Client: How does this 69-residue minibinder sit on its target, a histidine kinase from Bacteroidota?

Target, possibly a single domain: MSKLGPIIIVEDDPDDQEIIKEIFQNLQIKNQVLLFENGVPALEYLIATSEQMFLILCDVNMPGMNGLELRRQVDKNRELKLKSIPFVFLTTAASGKIVKEAYEMSVQGFFQKPSSFKEFESLIKSIYDYWQQCRHPNN

Starting design: SIEEKFKEKFPEFEIEYDEDEEIVYAEKGDMRFRIGPENTGIYIGPGVDAPEALKKHYEMRQYYMELLQ

Structure prediction before any mutation:
């Protein structure tokens, strides 16, 4: 991961997209933010780019390629795997089965989206600060 | 042992150590942590204070790295 690299956001809900943009603005996060509506365009970008990413924030339930399938495709791609990009789920659908599935896939994080803007902002700040302190997504 | 040191340092968590994978698993209610030199993860359910969980997870990662020195 690159601490100055882009943050990839994969989110199909336009209201949540706008909330996340506002949060990043409020937190004065300087990283480039790249928004994708589902896993297909996100995966295409990740394969084509030469940039080192900082973080992937991904919803689980999306039309087309959902978040779990995007994670599987990233994990299967040797070049993307070597980039060691932290992959974190942010989702409204936090069933025990989905949490267990994410846990078994060894994603770097799984969080339920809070319903309040203030809590959501606090969560995003904590995620950002956490990976900003790390040298590697896994250590 | 790593398992015993984690249990002592973090007594409110249920701790398991996988010696083959070198992964510490820590659980408390709806919080689940995976801490390892090459494998880390944080998984929280509804109602967990995520900022506090992230702080605790980072603390455990630092402690594990200290034990490996």
């Amino acid at each position: 991961m690159s601490k100055l690299g882009p943050i990839i956001i994969v989110e199909d809900d336009p209201d949540d997209q706008e909330i996340i943009k506002e949060i990043f603005q409020n937190l004065q996060i300087k990283n480039q933010v790249l928004l994708f509506e589902n896993g297909v365009p996100a995966l295409e970008y990740l394969i084509a780019t030469s940039e080192q990413m900082f973080l992937i924030l991904c919803d689980v339930n999306m039309p087309g390629m959902n978040g779990l399938e995007l994670r599987r495709q990233v994990d299967k791609n040797r070049e993307l795997k070597l980039k060691s990009i932290p992959f974190v789920f942010l989702t409204t659908a936090a069933s025990g089965k989905i949490v267990k599935e994410a846990y078994e896939m060894s994603v770097q994080g799984f969080f339920q989206k809070p319903s309040s803007f203030k809590e959501f902002e606090s969560l995003i700040k904590s995620i950002y600060d956490y990976w900003q302190q790390c040298r590697h997504p896994n250590n | 042992s790593i398992e015993e040191k984690f249990k002592e340092k973090f007594p409110e968590f249920e701790i398991e150590y996988d010696e083959d994978e070198e992964i510490v698993y820590a659980e408390k209610g709806d919080m689940r942590f995976r801490i390892g030199p090459e494998n880390t993860g944080i998984y929280i359910g509804p109602g967990v204070d995520a900022p506090e969980a992230l702080k605790k997870h980072y603390e455990m990662r630092q402690y594990y790295m200290e034990l490996l020195q």

Consultant: The structures and binding effects here are all computed, not measured. The binder's fourth strand pairs with the target's backbone, Ile42 hydrogen-bonding to target Gln108 and Phe110, and Ile44 to Phe110. Binder Tyr25 and Tyr43 rest against target Tyr103, with Arg34 bonding to nearby backbone. The binder's second helix, from Ala50 to Arg61, covers target Phe111, Ser126, Ile127, Tyr130 and Gln133.

Residues numbered above 69 always belong to the target. Each variant is compared with the template, the best design so far.

Client: What do P51F and Y58L do in the second helix?

Consultant: Predicted binding is greatly reduced. Binder Pro51 originally touches target Ser126, while Tyr58 lies against Tyr130 and Gln133. The variant has no reliable placement, so added bulk at 51 and the lost ring at 58 are only possible causes.

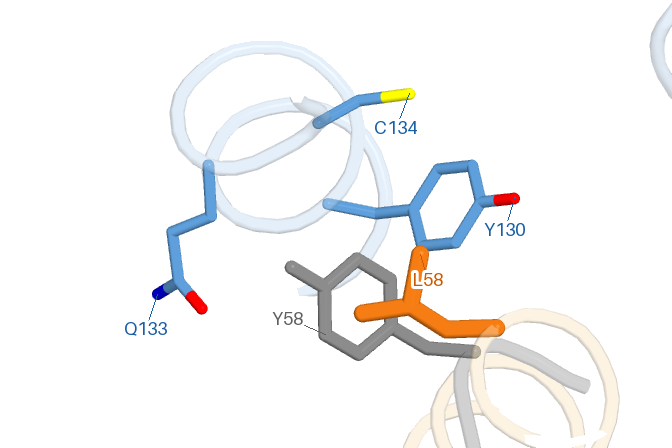
Y58L beside target Tyr130 and Gln133, with the old side chain gray, the new one orange and target residues blue. Dashes in these pictures mark polar contacts in a single prediction; some don't hold up in repeat predictions, and the text doesn't count them.

Client: And T40E with I44Y, in the fourth strand?

Consultant: The modelled interaction gets much weaker. Thr40 only grazes the target, whereas Ile44 pairs with Phe110 and leans on Phe111. A new charge or a large ring may disturb the strand pairing, but no dependable bound structure emerges.

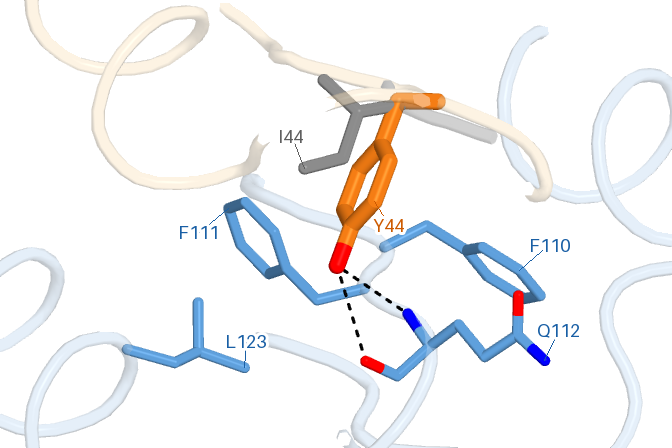
I44Y near target Phe110, Phe111, Gln112 and Leu123.

Client: What about I42L alone?

Consultant: It is predicted to be deleterious. Ile42 combines backbone pairing with side-chain contact to target Phe111, and with leucine the docking becomes uncertain. Isoleucine branches at its beta carbon, which suits strands, so shape may matter here.

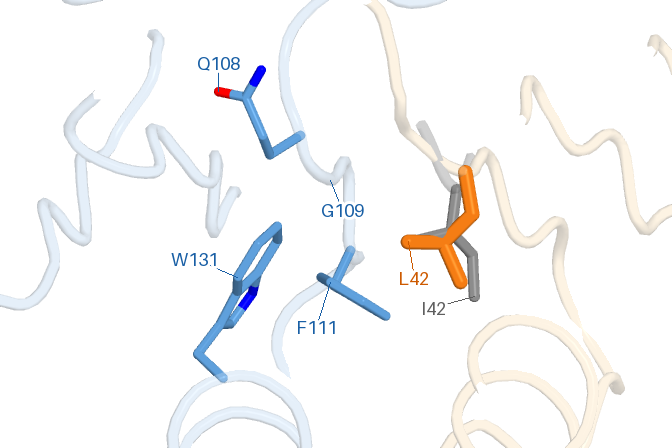
I42L near target Gln108, Gly109, Phe111 and Trp131.

Client: How does I42V fare, together with P46Q?

Consultant: Predicted binding is about unchanged, and the starting design remains the template. Valine, also beta-branched, keeps the backbone bonds and the Phe111 contact, which supports that reading. Loop position 46 hardly reaches the target either way. Elsewhere, binder Arg61 loses its bond to Tyr130.

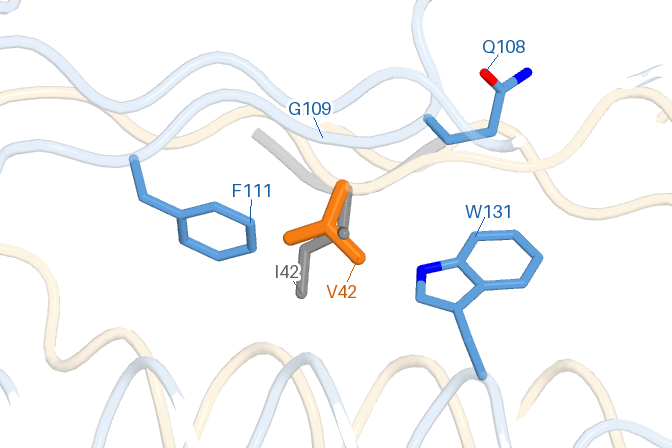
I42V near target Gln108, Gly109, Phe111 and Trp131.

Client: What happens with L54F?

Consultant: This variant is expected to be a weaker binder. Leu54 nestles among target Phe111, Ser126, Ile127 and Tyr130. A rigid ring may be too large for that space, though the variant cannot be placed with confidence.

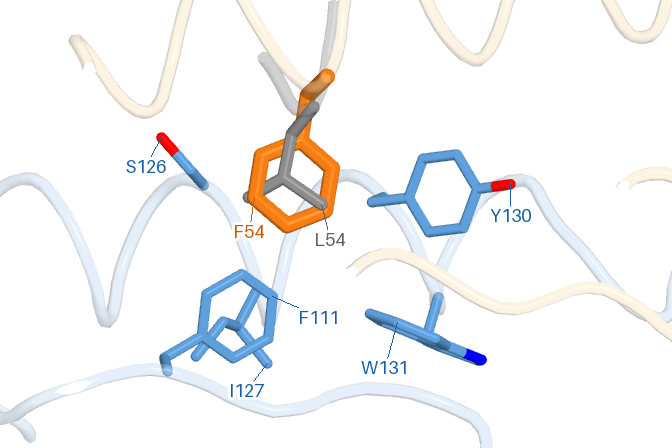
L54F among target Phe111, Ser126, Ile127 and Tyr130.

Client: And L54I, paired with G45L?

Consultant: The pair comes out ahead in the prediction and becomes the template. In the loop after the fourth strand, Leu45 reaches target Val99, a hydrophobic contact glycine cannot offer. Ile54 keeps Phe111, Ser126 and Tyr130 but lets go of Ile127. Binder Pro46 also meets Ala94, and Arg61 trades its Tyr130 bond for the backbone of Arg135. The added loop packing may help, but neither substitution is tested alone.

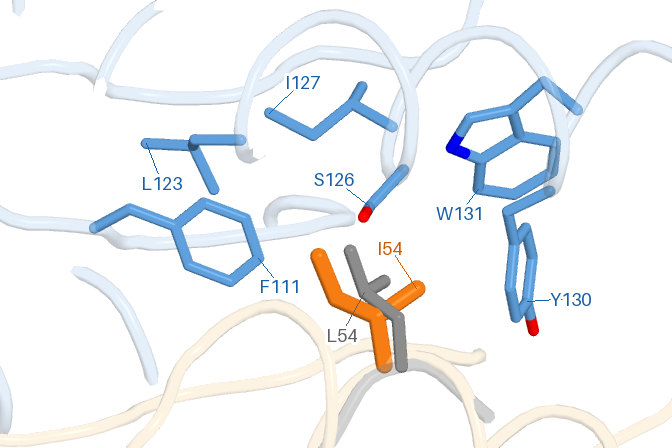
L54I among target Phe111, Ser126, Ile127 and Tyr130.

Client: What comes of T40I and M65L?

Consultant: The modelled interaction gets stronger, and both carry forward. Where threonine only skims the surface, Ile40 settles against target Tyr130 and Trp131, and binder Ile42 now reaches Tyr130 too. Position 65 barely meets Arg135 before or after. Nonpolar cover for those aromatic rings is the likelier explanation, though the two substitutions are not separated.

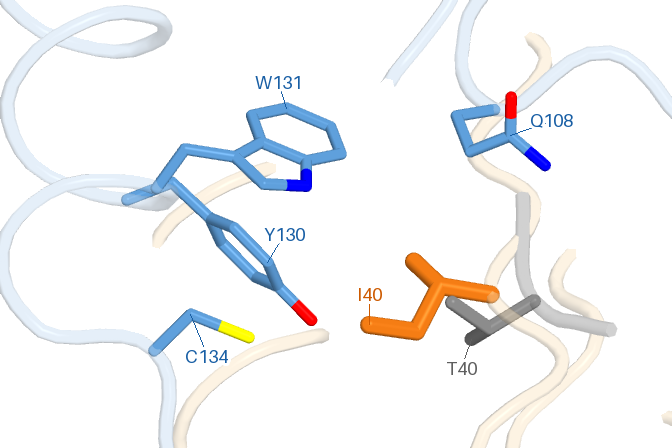
T40I beside target Gln108, Tyr130, Trp131 and Cys134.

Client: What does removing a hydroxyl with Y43F do?

Consultant: Predicted binding is improved, so Phe43 joins the template. Tyr43 lies against target Tyr103, Val107 and Phe110 and hydrogen-bonds to the Val107 backbone. Phenylalanine gives up that bond, keeps Tyr103 and Phe110, and adds Ala102. In this largely nonpolar patch, burying the hydroxyl may cost more than its bond returns.

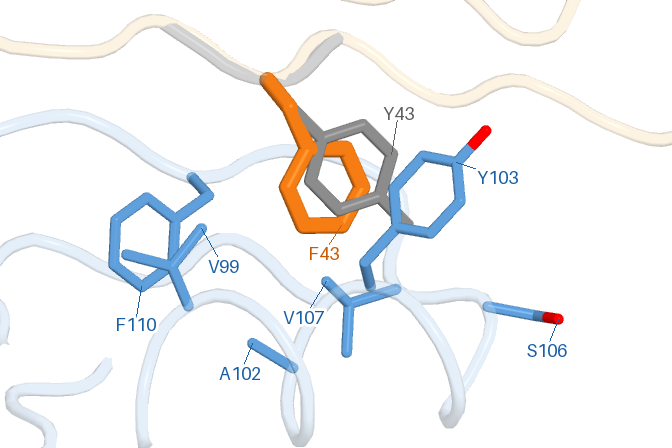
Y43F among target Ala102, Tyr103, Val107 and Phe110.

Client: How about two tryptophans, G41W and Y58W?

Consultant: They fall far behind in the prediction. Unlike glycine, Trp41 reaches target Tyr103 and bonds to the backbone of Met105 and Val107, but binder Arg34 loses its hold on Ser106 and Val107. Trp58 adds Cys134 while dropping tyrosine's bond to the Gln133 backbone. The new contacts may come at the expense of better-fitting ones.

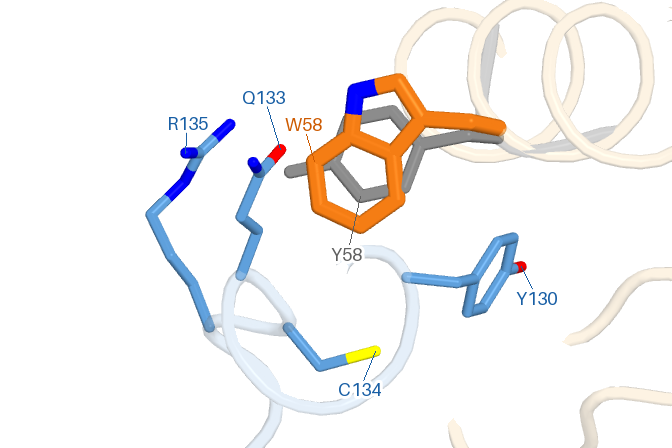
Y58W beside target Tyr130, Gln133 and Cys134.

Client: And Y25M with F43L?

Consultant: The combination is predicted to be strongly deleterious. Leu43 keeps target Tyr103 and Phe110 and exchanges Ala102 for Val99, while binder Ile42 loses its backbone pairing with Gln108. The ring at 43 may help seat the strand. Position 25 has little target contact in either design, but replacing its tyrosine could affect the binder's own sheet.

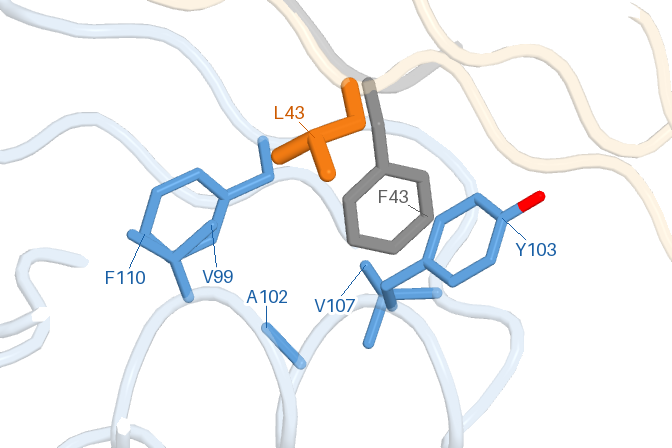
F43L among target Val99, Ala102, Tyr103 and Phe110.

Client: What is the effect of P37I and I44T?

Consultant: This variant is expected to be a stronger binder and is the new template. Ile37 rests on target Pro137, which the loop's proline only brushes. Thr44 preserves the strand pairing and the Phe111 contact, and adds a hydrogen bond to the Phe110 backbone. Threonine offers a hydroxyl while staying beta-branched. Either substitution, or both, could be responsible.

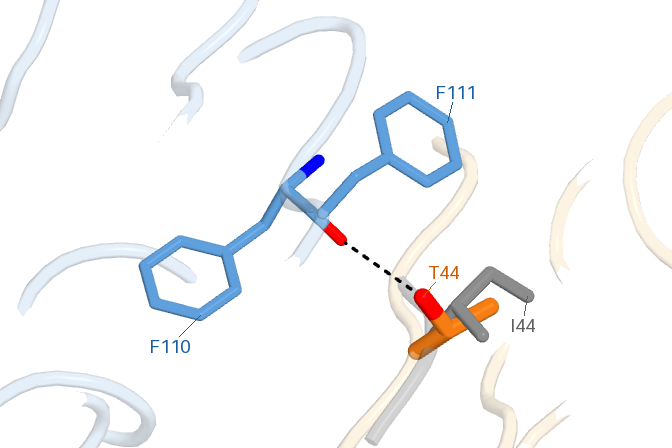
I44T beside target Phe110 and Phe111.

Client: What about D30N and Y58F?

Consultant: They are predicted to be neutral and are not kept. Loop position 30 makes no lasting target contact in either form. Phe58 loses the bond to the Gln133 backbone yet still lies against Tyr130 and Gln133, suggesting that the ring matters more than its hydroxyl.

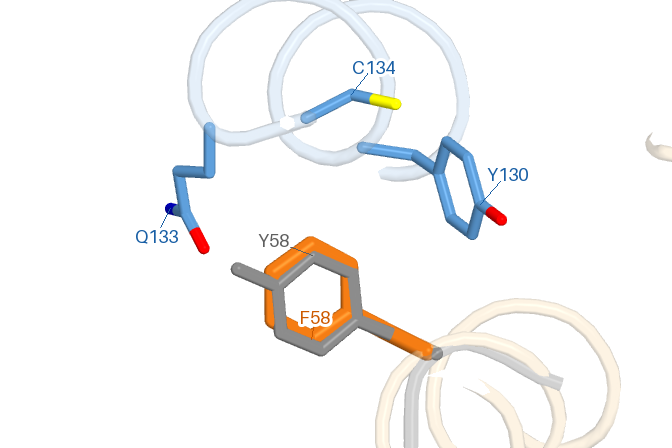
Y58F beside target Tyr130, Gln133 and Cys134.

Client: And Y58F with Q62N instead?

Consultant: Predicted binding is again essentially unchanged, so the template stands. Phe58 behaves as before. Asn62 just grazes target Arg135, where glutamine has no steady contact, and binder Leu65 meets Pro137 without evident net benefit.

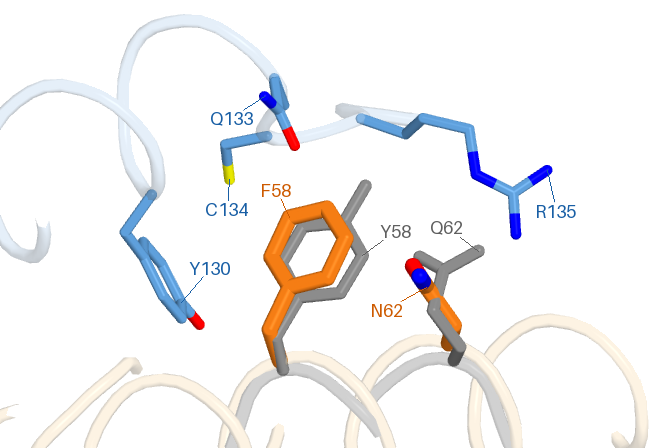
Y58F and Q62N near target Tyr130, Gln133 and Arg135.

Client: How do I40T and R61L fare?

Consultant: The modelled interaction gets far weaker. Back as threonine, position 40 keeps target Trp131 but loses Tyr130. Leu61 cannot reproduce arginine's hydrogen bond to the Arg135 backbone and scarcely reaches Tyr130 and Cys134. Both losses plausibly contribute.

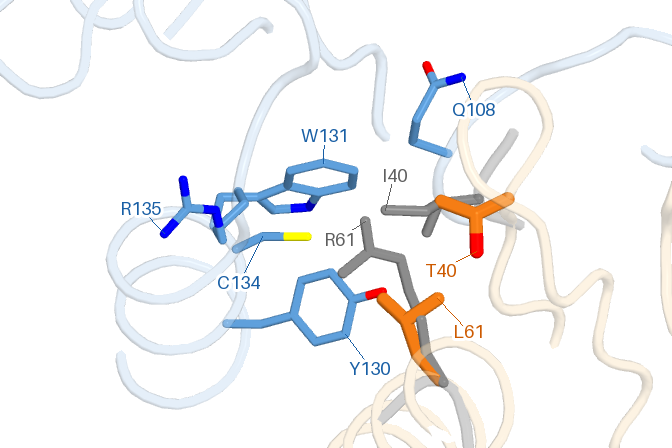
I40T and R61L near target Tyr130, Trp131, Cys134 and Arg135.

Client: What does P46V do?

Consultant: It comes out level in the prediction and is not adopted. Valine touches target Gln112 just as proline does, so this loop does not seem to need proline's rigidity.

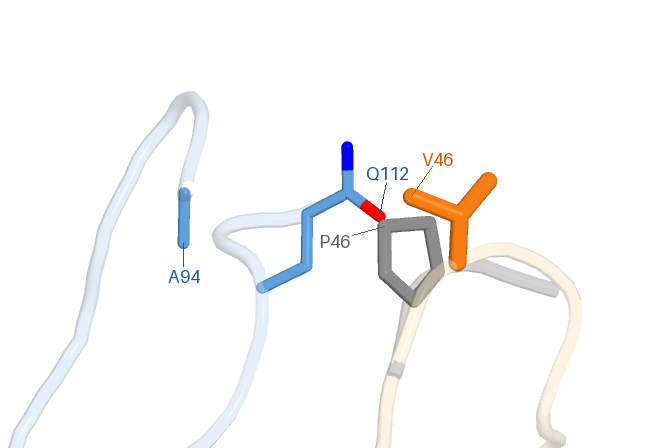
P46V near target Ala94 and Gln112.

Client: And A50N with H57D?

Consultant: Predicted binding is sharply reduced. In the template, Ala50 sits on target Phe111, and His57 both leans on Tyr130 and hydrogen-bonds to it. A short, charged aspartate may replace that ring poorly, but the variant has no trustworthy placement, and asparagine could also be at fault.

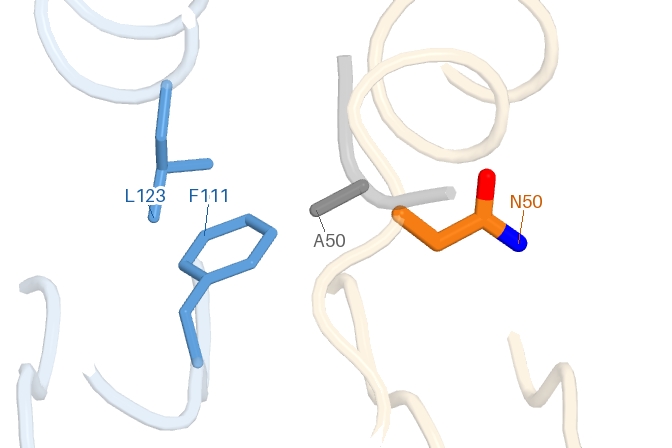
A50N near target Phe111 and Leu123.

Client: What about R34E with A50Q?

Consultant: Together they are predicted to be neutral, leaving the template as it is. Glu34 gives up arginine's contact with target Ser106 and its bond to the Val107 backbone. Gln50 keeps Phe111, extends to Gln112 and Leu123, and bonds to the Gln112 backbone, while binder Thr44 also gains a bond to Gln112. Gains and losses may cancel.

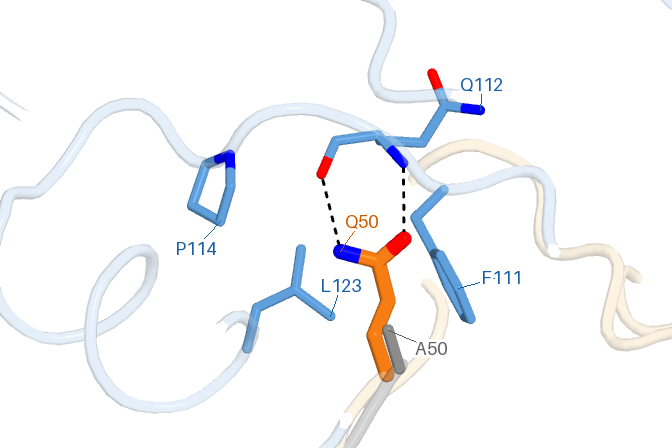
A50Q among target Phe111, Gln112 and Leu123.

Client: What happens with G41H and L45I?

Consultant: That variant is expected to be a much weaker binder. His41 touches target Ser106 and bonds to the Val107 backbone, but binder Arg34 and Phe43 both lose Val107. Ile45 also fails to keep leucine's contact with Val99. As with tryptophan, a side chain at 41 may crowd its neighbours, though neither case isolates it.

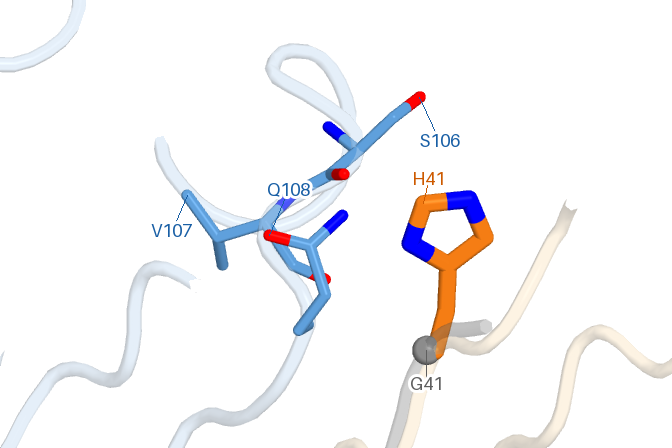
G41H beside target Ser106, Val107 and Gln108.

Client: Which design is best overall?

Consultant: The template carrying P37I, T40I, Y43F, I44T, G45L, L54I and M65L. Its predicted binding is greatly improved over the start, and its interface is modelled with confidence.

Final design: SIEEKFKEKFPEFEIEYDEDEEIVYAEKGDMRFRIGIENIGIFTLPGVDAPEAIKKHYEMRQYYLELLQ

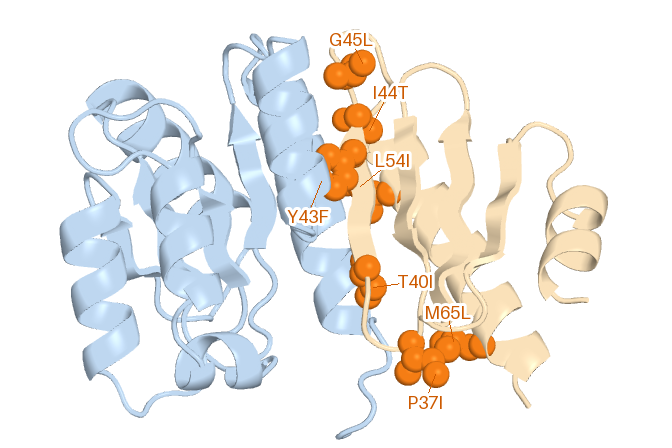
The final complex, with the target pale blue, the binder pale orange and side chains that differ from the start as orange spheres.

Client: So what does this target want from a binder?

Consultant: The predictions favor a strand paired with target Gln108 and Phe110, with beta-branched residues at binder positions 42 and 44. Around it they favor nonpolar side chains: phenylalanine at 43 against Ala102, Tyr103 and Phe110, isoleucine at 40 on Tyr130 and Trp131, leucine at 45 on Val99, and isoleucine at 37 on Pro137. Of these, only Phe43 shows its predicted benefit as a lone substitution.

On the helix, they favor a medium aliphatic residue at 54, histidine at 57 and tyrosine or phenylalanine at 58, all around target Tyr130, with arginine at 61 reaching the target backbone. Position 46 is tolerant.

They argue against leucine at 42 and phenylalanine at 54. With less certainty, because the substitutions come in pairs, they also disfavor bulky rings at 41, 44 or 51, acidic residues at 40 or 57, and leucine in place of the rings at 43 and 58.